# An antibody Fv on the helical face of a UPF0033 domain

The surface covered by this antibody Fv was mostly helical, with a hydrophobic patch beside a stretch of charged side chains. It belonged to a UPF0033 domain-containing protein from Pseudomonadota. All structures and binding effects described here were computed, not measured.

Target sequence: MSETVLDVRGLSCPLPVLKANRVLRDLPEGARLRVLATDRASVSDFQVFCRETGHALVSFADENGVFAFTIKRRAQG

Starting design: VH: EVQLVQSGAEVKKPGSSVKVSCKASGGNFRRSSFSWVRQAPGQGLEWMGAIVPIYNYANYAQKFQGRVTITADESTSTAYMELSSLRSEDTAVYYCAREKLYALYFDYWGQGTLVTVSS VL: NFMLTQPHSVSESPGKTVTISCTRSSGKYVPFPAQWYQQRPGSAPTTVIYENKKRASGVPDRFSGSIDSSSNSASLTISGLKTEDEADYYCQSNDVVTDATIFGGGTKLTVL

Co-folded model of the target and the binder:
Amino acid sequence: MSETVLDVRGLSCPLPVLKANRVLRDLPEGARLRVLATDRASVSDFQVFCRETGHALVSFADENGVFAFTIKRRAQG
Amino acid sequence: EVQLVQSGAEVKKPGSSVKVSCKASGGNFRRSSFSWVRQAPGQGLEWMGAIVPIYNYANYAQKFQGRVTITADESTSTAYMELSSLRSEDTAVYYCAREKLYALYFDYWGQGTLVTVSS
Amino acid sequence: NFMLTQPHSVSESPGKTVTISCTRSSGKYVPFPAQWYQQRPGSAPTTVIYENKKRASGVPDRFSGSIDSSSNSASLTISGLKTEDEADYYCQSNDVVTDATIFGGGTKLTVL
Repeated sequence: MSETVLDVRGLSCPLPVLKANRVLRDLPEGARLRVLATDRASVSDFQVFCRETGHALVSFADENGVFAFTIKRRAQG
Repeated sequence: EVQLVQSGAEVKKPGSSVKVSCKASGGNFRRSSFSWVRQAPGQGLEWMGAIVPIYNYANYAQKFQGRVTITADESTSTAYMELSSLRSEDTAVYYCAREKLYALYFDYWGQGTLVTVSS
Repeated sequence: NFMLTQPHSVSESPGKTVTISCTRSSGKYVPFPAQWYQQRPGSAPTTVIYENKKRASGVPDRFSGSIDSSSNSASLTISGLKTEDEADYYCQSNDVVTDATIFGGGTKLTVL
């Protein structure tokens, strides 16, 4: 299972989470999306996003101002 | 349960502006998206744009870009749509519609607001 | 922009089955599901089907939704047709690029 990467560095709230939503709908159940963002609002945004959608926020890292999220696509349905 | 109550009917002259309100009760206003959809007499539904209050982010249909402004007031749980430079073809019923954040479908609709543009 | 194409009208007798199509000109319904709304004369729309095939609360099970990937079409099927089903039906989905909401042109269902 390959990991899809979404690069949204330089984009401001709410574009990172909105683009992630679109990409995740295109992924099969259980697939992982790695998101790279620089807007610090993304930390809170992705927590809210995963809670509201049911996707799992598998991991988060702050790598010198680059926020890396790993999100697992929820089951269909 | 969510209710969406819109402001009353309006009669406007060409070239003026109209601002329609949509007050939400129930649900989570911040974690919602509110769209504005219009319907000219005898015609279909036409999406104009939406706002996401938690992000204060508005997105507009290309056709209305530059003429429409959609806003939200969290303190009153009210969304607004303002359409400027009105023409007779803007005569329509304007609906607000709510979606739960990220759902991409509307679960609640307002009752509609008739806006009539006439000389 | 893509389009959602519906027949302008359909008619059928009480007790029969009717299907209303909604064909997407580009993109697919799997990542951007189809929704169906019912609008009775003088009333606001109400949601009937969401996420391609899920019935909204209170909608009878004689309403069903489906997609056909080969024709890139969504369908609303109403079995056991009743006179109360007479209404306009709109499909809705989202543009792949802009994420904008798009409605089909609407289908007038007449129950004869």

Numbering is sequential along each chain and follows no antibody scheme. At the start, heavy-chain Y55, Y57 and Y102 covered the patch around target P14, L18 and F49, while the light chain reached target R22 and D26. Each mutant was made from the current lead, initially the starting design, and its replacements were kept only if it ranked higher.

## The light-chain edge near target D26

The binder was first altered by light-chain P31V. Its predicted grip stayed about as it was, and proline was retained. Valine lay against target D26 just as proline had, suggesting that either small nonpolar side chain could serve.

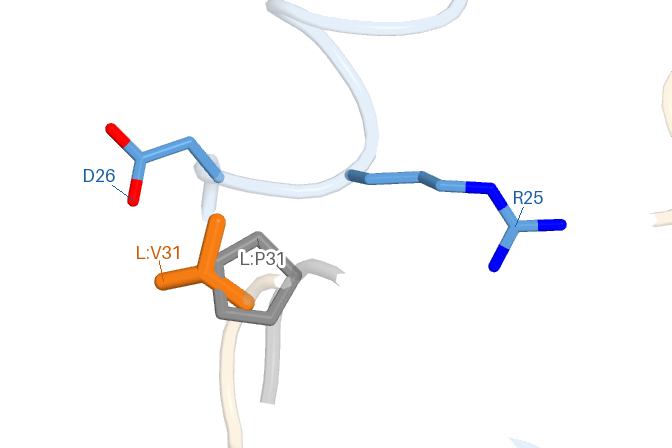
Light-chain P31V beside target R25 and D26, with the old side chain gray, the new one orange and target residues blue. Only one of the repeated predictions is pictured each time, with dashes for its possible hydrogen bonds; only those that persist from model to model count as bonds in the text.

Predicted binding after light-chain F32L was better than that of the starting design, making this mutant the current lead. Phenylalanine had rested on target R22, whereas leucine only grazed target D26. Elsewhere, light-chain P33 met target R25 and light-chain E51 formed a salt bridge with target R74, although light-chain K54 brought a like charge near that arginine. The benefit may have come from this resettling more than from leucine's own contact.

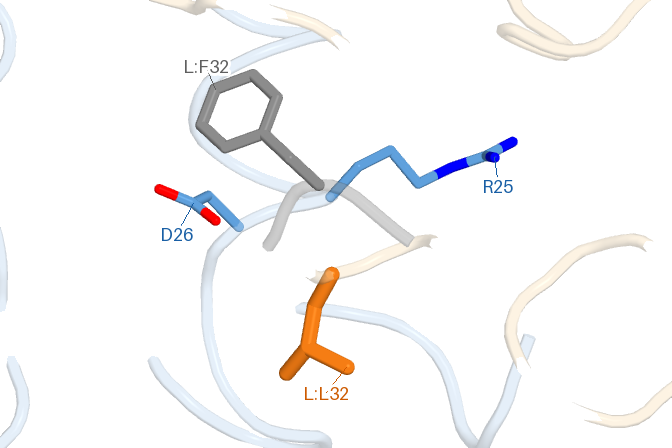
Light-chain F32L near target R25 and D26, with the old binder laid onto the new pose.

## The heavy-chain patch and its light-chain neighbours

For heavy-chain Y102E and L104H with light-chain L32H, the prediction was far weaker binding, and no reliable pose emerged. In the current lead, heavy-chain Y102 had contacted target V17, L18, N21, F49 and T53, and heavy-chain L104 had lain along target N21, R22 and R25. Burying a glutamate among largely nonpolar neighbours was probably costly, but the three effects could not be separated.

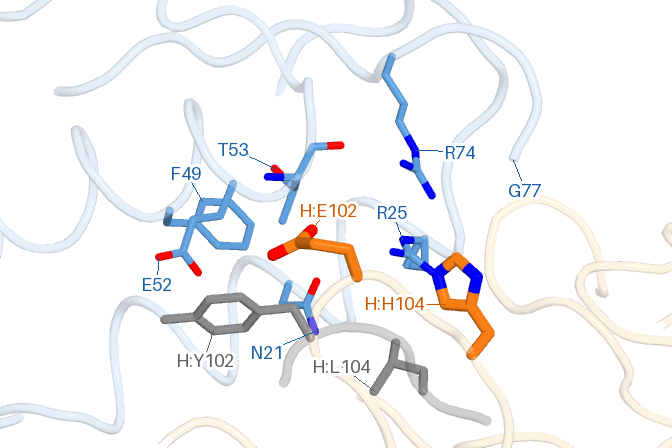
Heavy-chain Y102E and L104H laid onto the earlier pose, near target N21, R25, F49, E52 and T53.

The binder was next given heavy-chain Y57F. Its modelled grip tightened, and this mutant became the current lead. Both rings touched target P14, L15 and L18, so no new contact explained the gain. Shedding a hydroxyl may have suited these nonpolar neighbours in this setting.

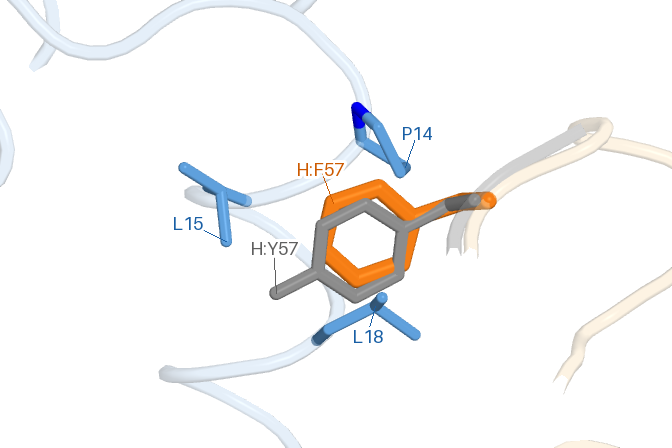
Heavy-chain Y57F against target P14, L15 and L18.

Computed binding after light-chain P31S was far worse than that of the current lead, and the binder could not be placed with confidence. Proline had only brushed target D26, too little to explain the loss. Its rigid ring may have steadied this version of CDR-L1.

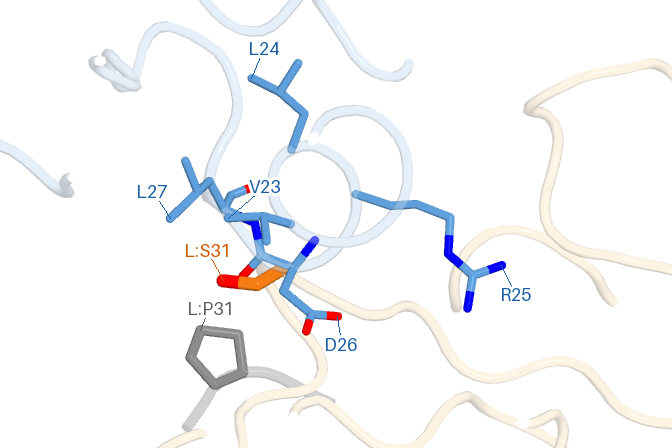
Light-chain P31S laid onto the earlier pose, beside target V23 through L27.

With heavy-chain Y55H and light-chain K53P, binding was predicted to weaken greatly, and the pose was uncertain. The tyrosine had covered target C13 and P14, while the lysine had no lasting contact. Either the smaller, more polar ring or a proline distorting CDR-L2 could have been responsible.

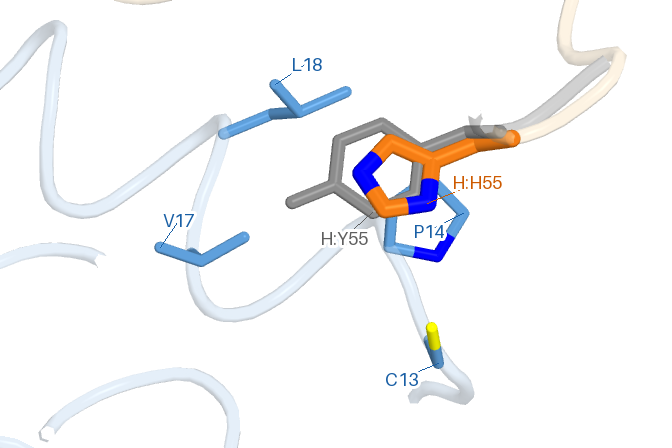
Heavy-chain Y55H laid onto the earlier pose, near target C13, P14, V17 and L18.

Heavy-chain R31G, F57I and Y102F were introduced together. The predicted grip loosened sharply, leaving no dependable pose. The replacements removed the arginine paired with target E52, the ring over target P14, L15 and L18, and the hydroxyl of the CDR-H3 tyrosine. None could be blamed individually.

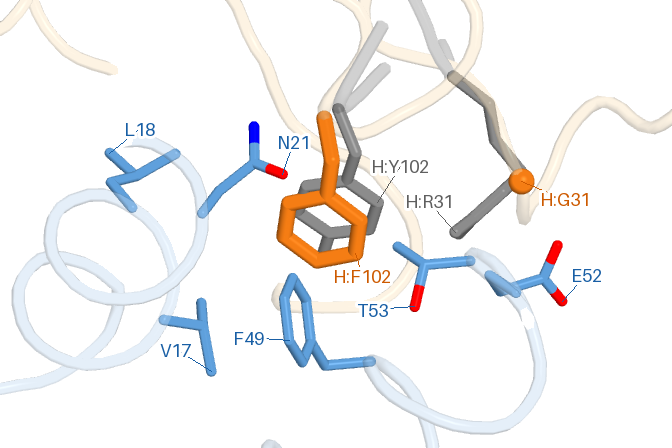
Heavy-chain Y102F and R31G with target V17, L18, N21, F49, E52 and T53.

## The light-chain loops along target K19 to D26

Expected binding after light-chain P33S was on par with that of the current lead, which was retained. Proline had pressed against target R25 and D26, and serine only skimmed them, so that packing apparently contributed little.

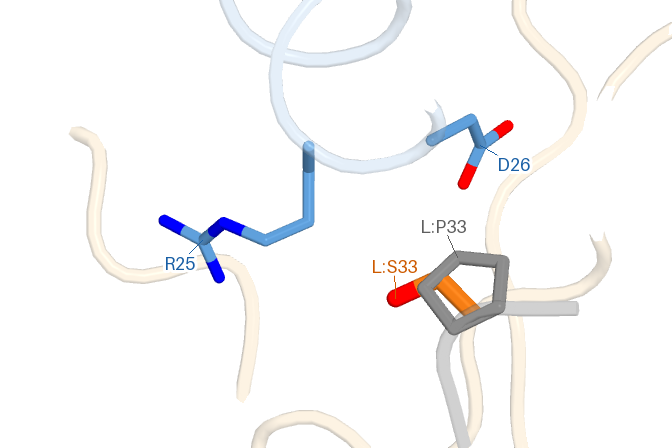
Light-chain P33S beside target R25 and D26.

For light-chain D99S, the prediction was a large loss of binding, with no trustworthy pose. Aspartate had formed salt bridges with target K19 and R22, and had met the latter through packing and a backbone hydrogen bond as well. Serine, neutral and small, probably offered too little in place of these interactions.

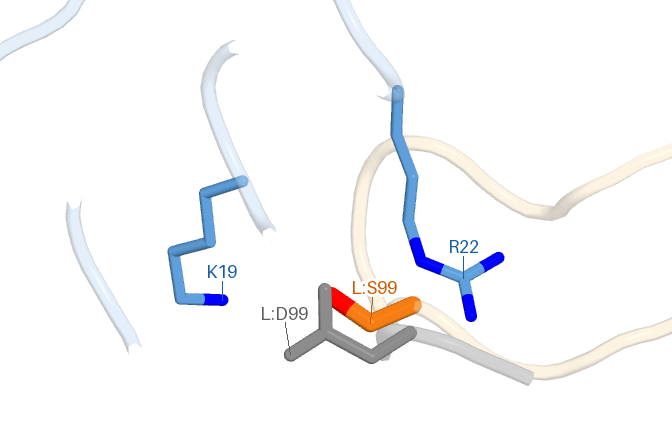
Light-chain D99S laid onto the earlier pose, facing target K19 and R22.

The binder was then altered by light-chain P31S, L32F and D99V. Its computed grip tightened, and all three replacements passed into the current lead. The serine hydrogen-bonded to the backbone of target D26, a residue the phenylalanine lightly touched. Valine gave up the salt bridges but lay against target L18, K19 and R22, keeping the backbone hydrogen bond to R22. New backbone hydrogen bonds joined light-chain D95 to target R22, and light-chain V96 and V97 to target K19.

Lysine and arginine have long hydrocarbon stems, which may explain how valine suited a basic surface, although its contribution was not isolated. P31S alone had ranked far worse, so its effect evidently depended on the accompanying residues.

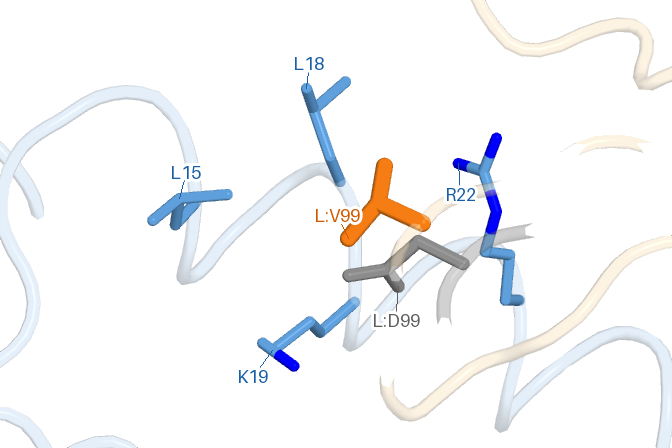
Light-chain D99V with target L15, L18, K19 and R22.

Predicted binding after light-chain V30S was far worse than that of the current lead. Both side chains made only glancing contact with target D26. Light-chain F32 gained a backbone hydrogen bond to that residue, while light-chain V99 lost its own to target R22. These changes hardly explained so large a fall, and valine may have supported the loop's shape.

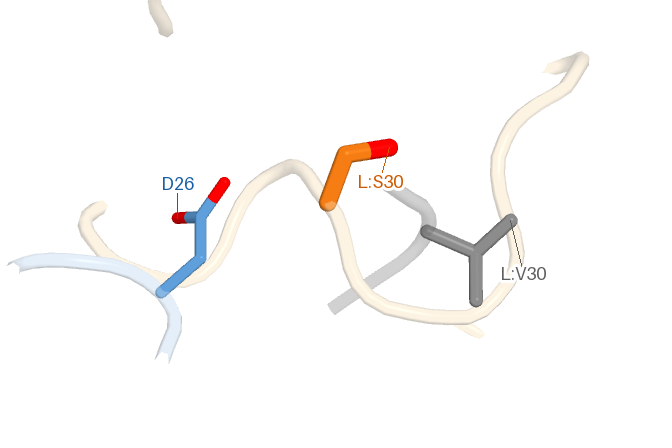
Light-chain V30S near target D26.

With light-chain V97D, modelled binding was greatly weakened. Valine had made a backbone hydrogen bond to target K19, but aspartate held no steady contact despite its complementary charge. Light-chain F32 and T98 gained contacts with target R22, while heavy-chain L104 left target N21 and R22, and light-chain S31 lost its bond to target D26. The replacement appeared to disturb the fit of several loops.

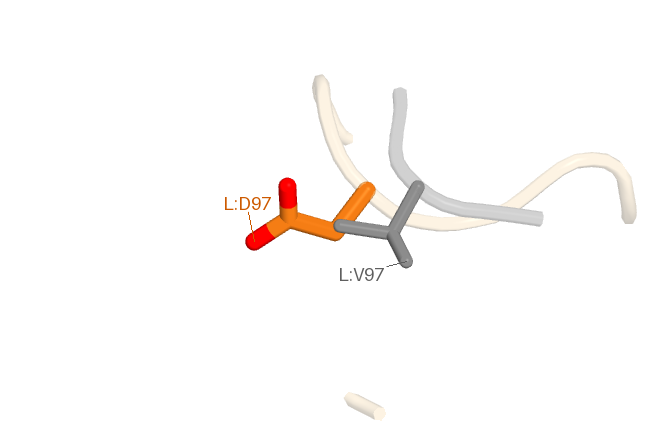
Light-chain V97D, with the old binder laid onto the new pose and no target residue close enough to draw.

## The span from target P14 to R25

Heavy-chain F57V was combined with light-chain E51S. The expected grip became far looser, and the pose could not be assigned reliably. Valine offered less surface for target P14, L15 and L18, and serine could not reproduce the salt bridge to target R25. Either loss might have sufficed.

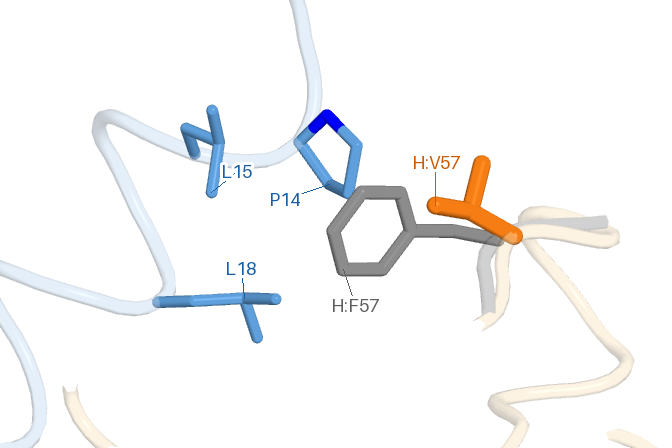
Heavy-chain F57V laid onto the earlier pose, near target P14, L15 and L18.

Computed binding after heavy-chain L104G fell far below that of the current lead. Leucine had spanned target N21, R22 and R25, whereas glycine scarcely reached R25. Light-chain S31 also lost its bond to target D26, and light-chain V99 its hold on target R22. Leucine's bulk probably both covered the helix and helped seat the light chain.

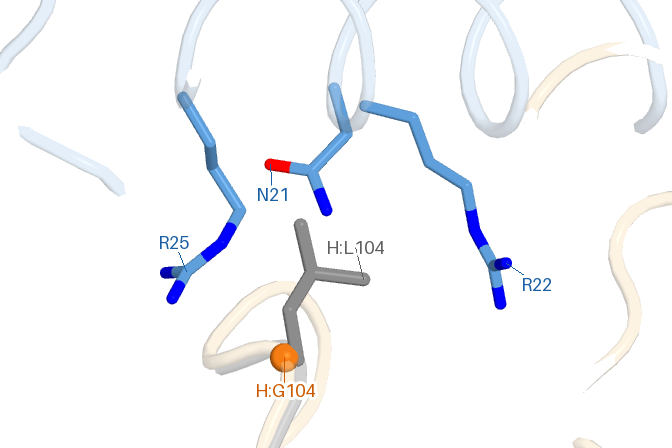
Heavy-chain L104G with target N21, R22 and R25.

## The two ends of the footprint

For heavy-chain Y55L with light-chain S31W, the prediction was much weaker binding, without a credible pose. Leucine removed the ring over target C13 and P14, and tryptophan put a bulky group where serine had bonded to the backbone of target D26. Lost packing and crowding were both plausible causes.

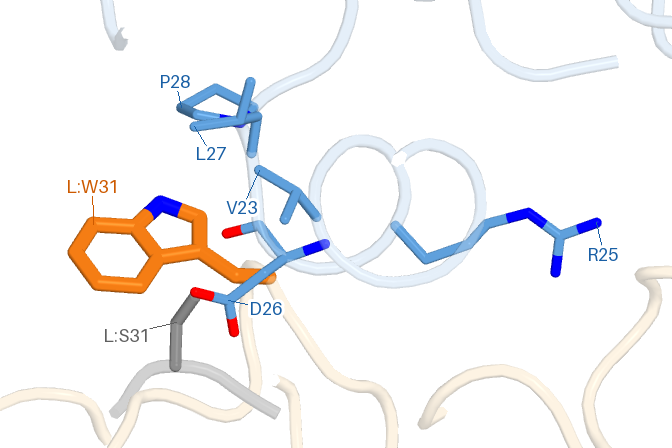
Light-chain S31W laid onto the earlier pose, near target V23 and R25 through P28.

The binder was altered by heavy-chain F57Y and light-chain Y29H. Its predicted grip tightened, and the mutant became the current lead. The heavy-chain ring kept its contacts with target P14, L15 and L18. Histidine just reached target D26, where the light-chain tyrosine had made no stable contact. Light-chain V30 now met target P28, and light-chain F32 gained a backbone hydrogen bond to target D26 as light-chain S31 lost one, suggesting that CDR-L1 had reseated.

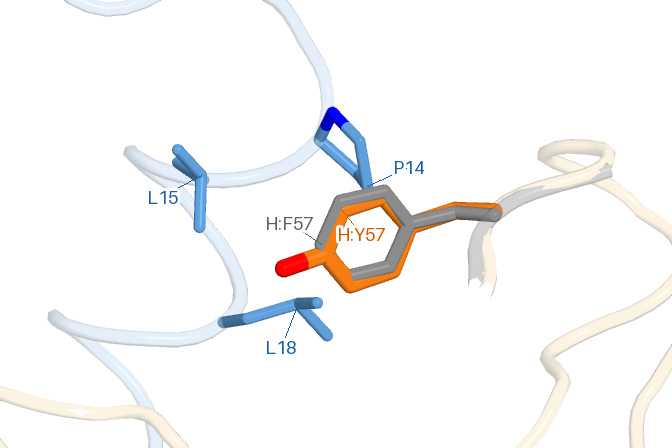
Heavy-chain F57Y against target P14, L15 and L18.

Modelled binding after heavy-chain R31K and Y57R with light-chain V99L was far worse than that of the current lead. Lysine preserved the salt bridge to target E52, but the new arginine left target P14, L15 and L18 for C13, and leucine lost target R22. The pose shifted, moving heavy-chain Y55 from target C13 and P14 to V17. Charge on the hydrophobic patch or extra bulk in CDR-L3 may have driven the shift.

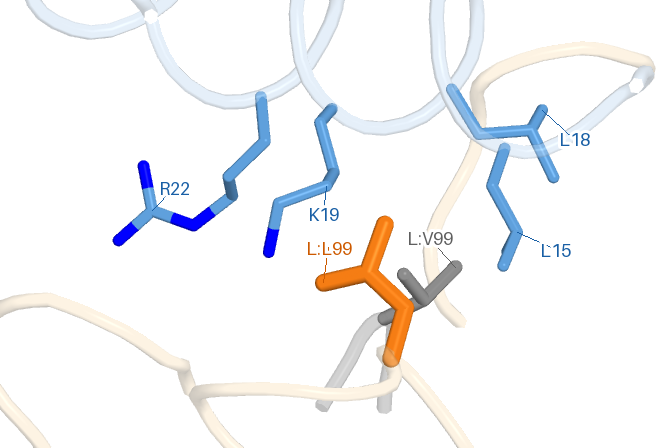
Light-chain V99L with target L15, L18, K19 and R22.

With light-chain H29Y alone, binding was predicted to weaken greatly. Tyrosine again made no persistent contact. Light-chain S31 gained a hydrogen bond to target D26, but light-chain F32 lost its own, light-chain V30 left target P28, and heavy-chain L104 left target N21. This reversal pointed to histidine as the source of the earlier paired gain, probably through loop positioning.

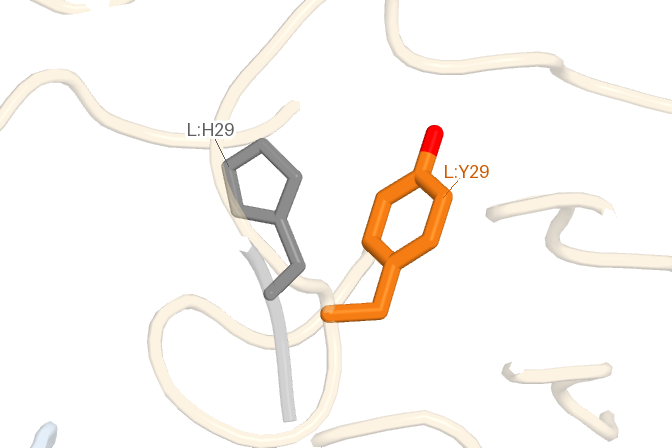
Light-chain H29Y, with the old binder laid onto the new pose and no target residue close enough to draw.

## The interface as a whole

The best design was the mutant made by heavy-chain F57Y and light-chain Y29H. It differed from the start only by light-chain Y29H, P31S and D99V, yet its predicted binding was far better and its interface was confidently modelled.

Final design: VH: EVQLVQSGAEVKKPGSSVKVSCKASGGNFRRSSFSWVRQAPGQGLEWMGAIVPIYNYANYAQKFQGRVTITADESTSTAYMELSSLRSEDTAVYYCAREKLYALYFDYWGQGTLVTVSS VL: NFMLTQPHSVSESPGKTVTISCTRSSGKHVSFPAQWYQQRPGSAPTTVIYENKKRASGVPDRFSGSIDSSSNSASLTISGLKTEDEADYYCQSNDVVTVATIFGGGTKLTVL

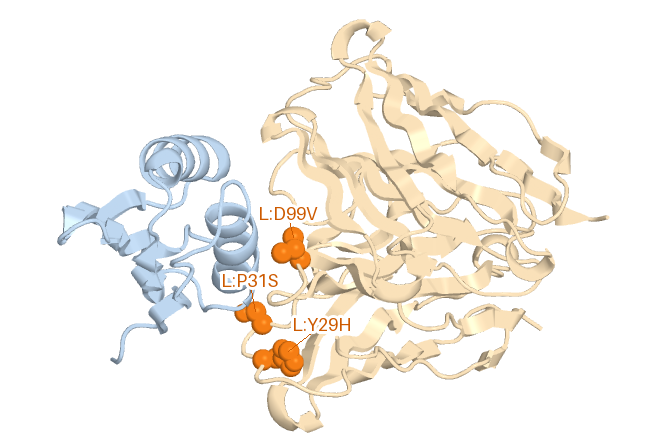
The final complex, with the target pale blue, the binder pale orange and side chains that differ from the start as orange spheres.

On the heavy chain, the predictions favored aromatic rings over the target's hydrophobic patch: Y55 on target C13 and P14, tyrosine or phenylalanine at 57 on target P14, L15 and L18, and Y102 near target V17 and F49. They also favored leucine's bulk at 104 along target N21, R22 and R25. Salt bridges joined heavy-chain R31 to target E52, and light-chain E51 to target R25 and R74. Among these features, only the loss of the leucine was tested alone.

On the light chain, they favored valines at 97 and 99, with CDR-L3 making backbone hydrogen bonds to target K19 and R22, and H29 and V30 in a CDR-L1 seated against target D26 and P28. Light-chain S31 was favored only alongside F32 and V99, while position 33 tolerated serine. The changes to avoid were shrinking heavy-chain L104, placing serine at light-chain 30 or 99, adding an acid at light-chain 97 and, less certainly, replacing the heavy-chain rings with charged or smaller side chains.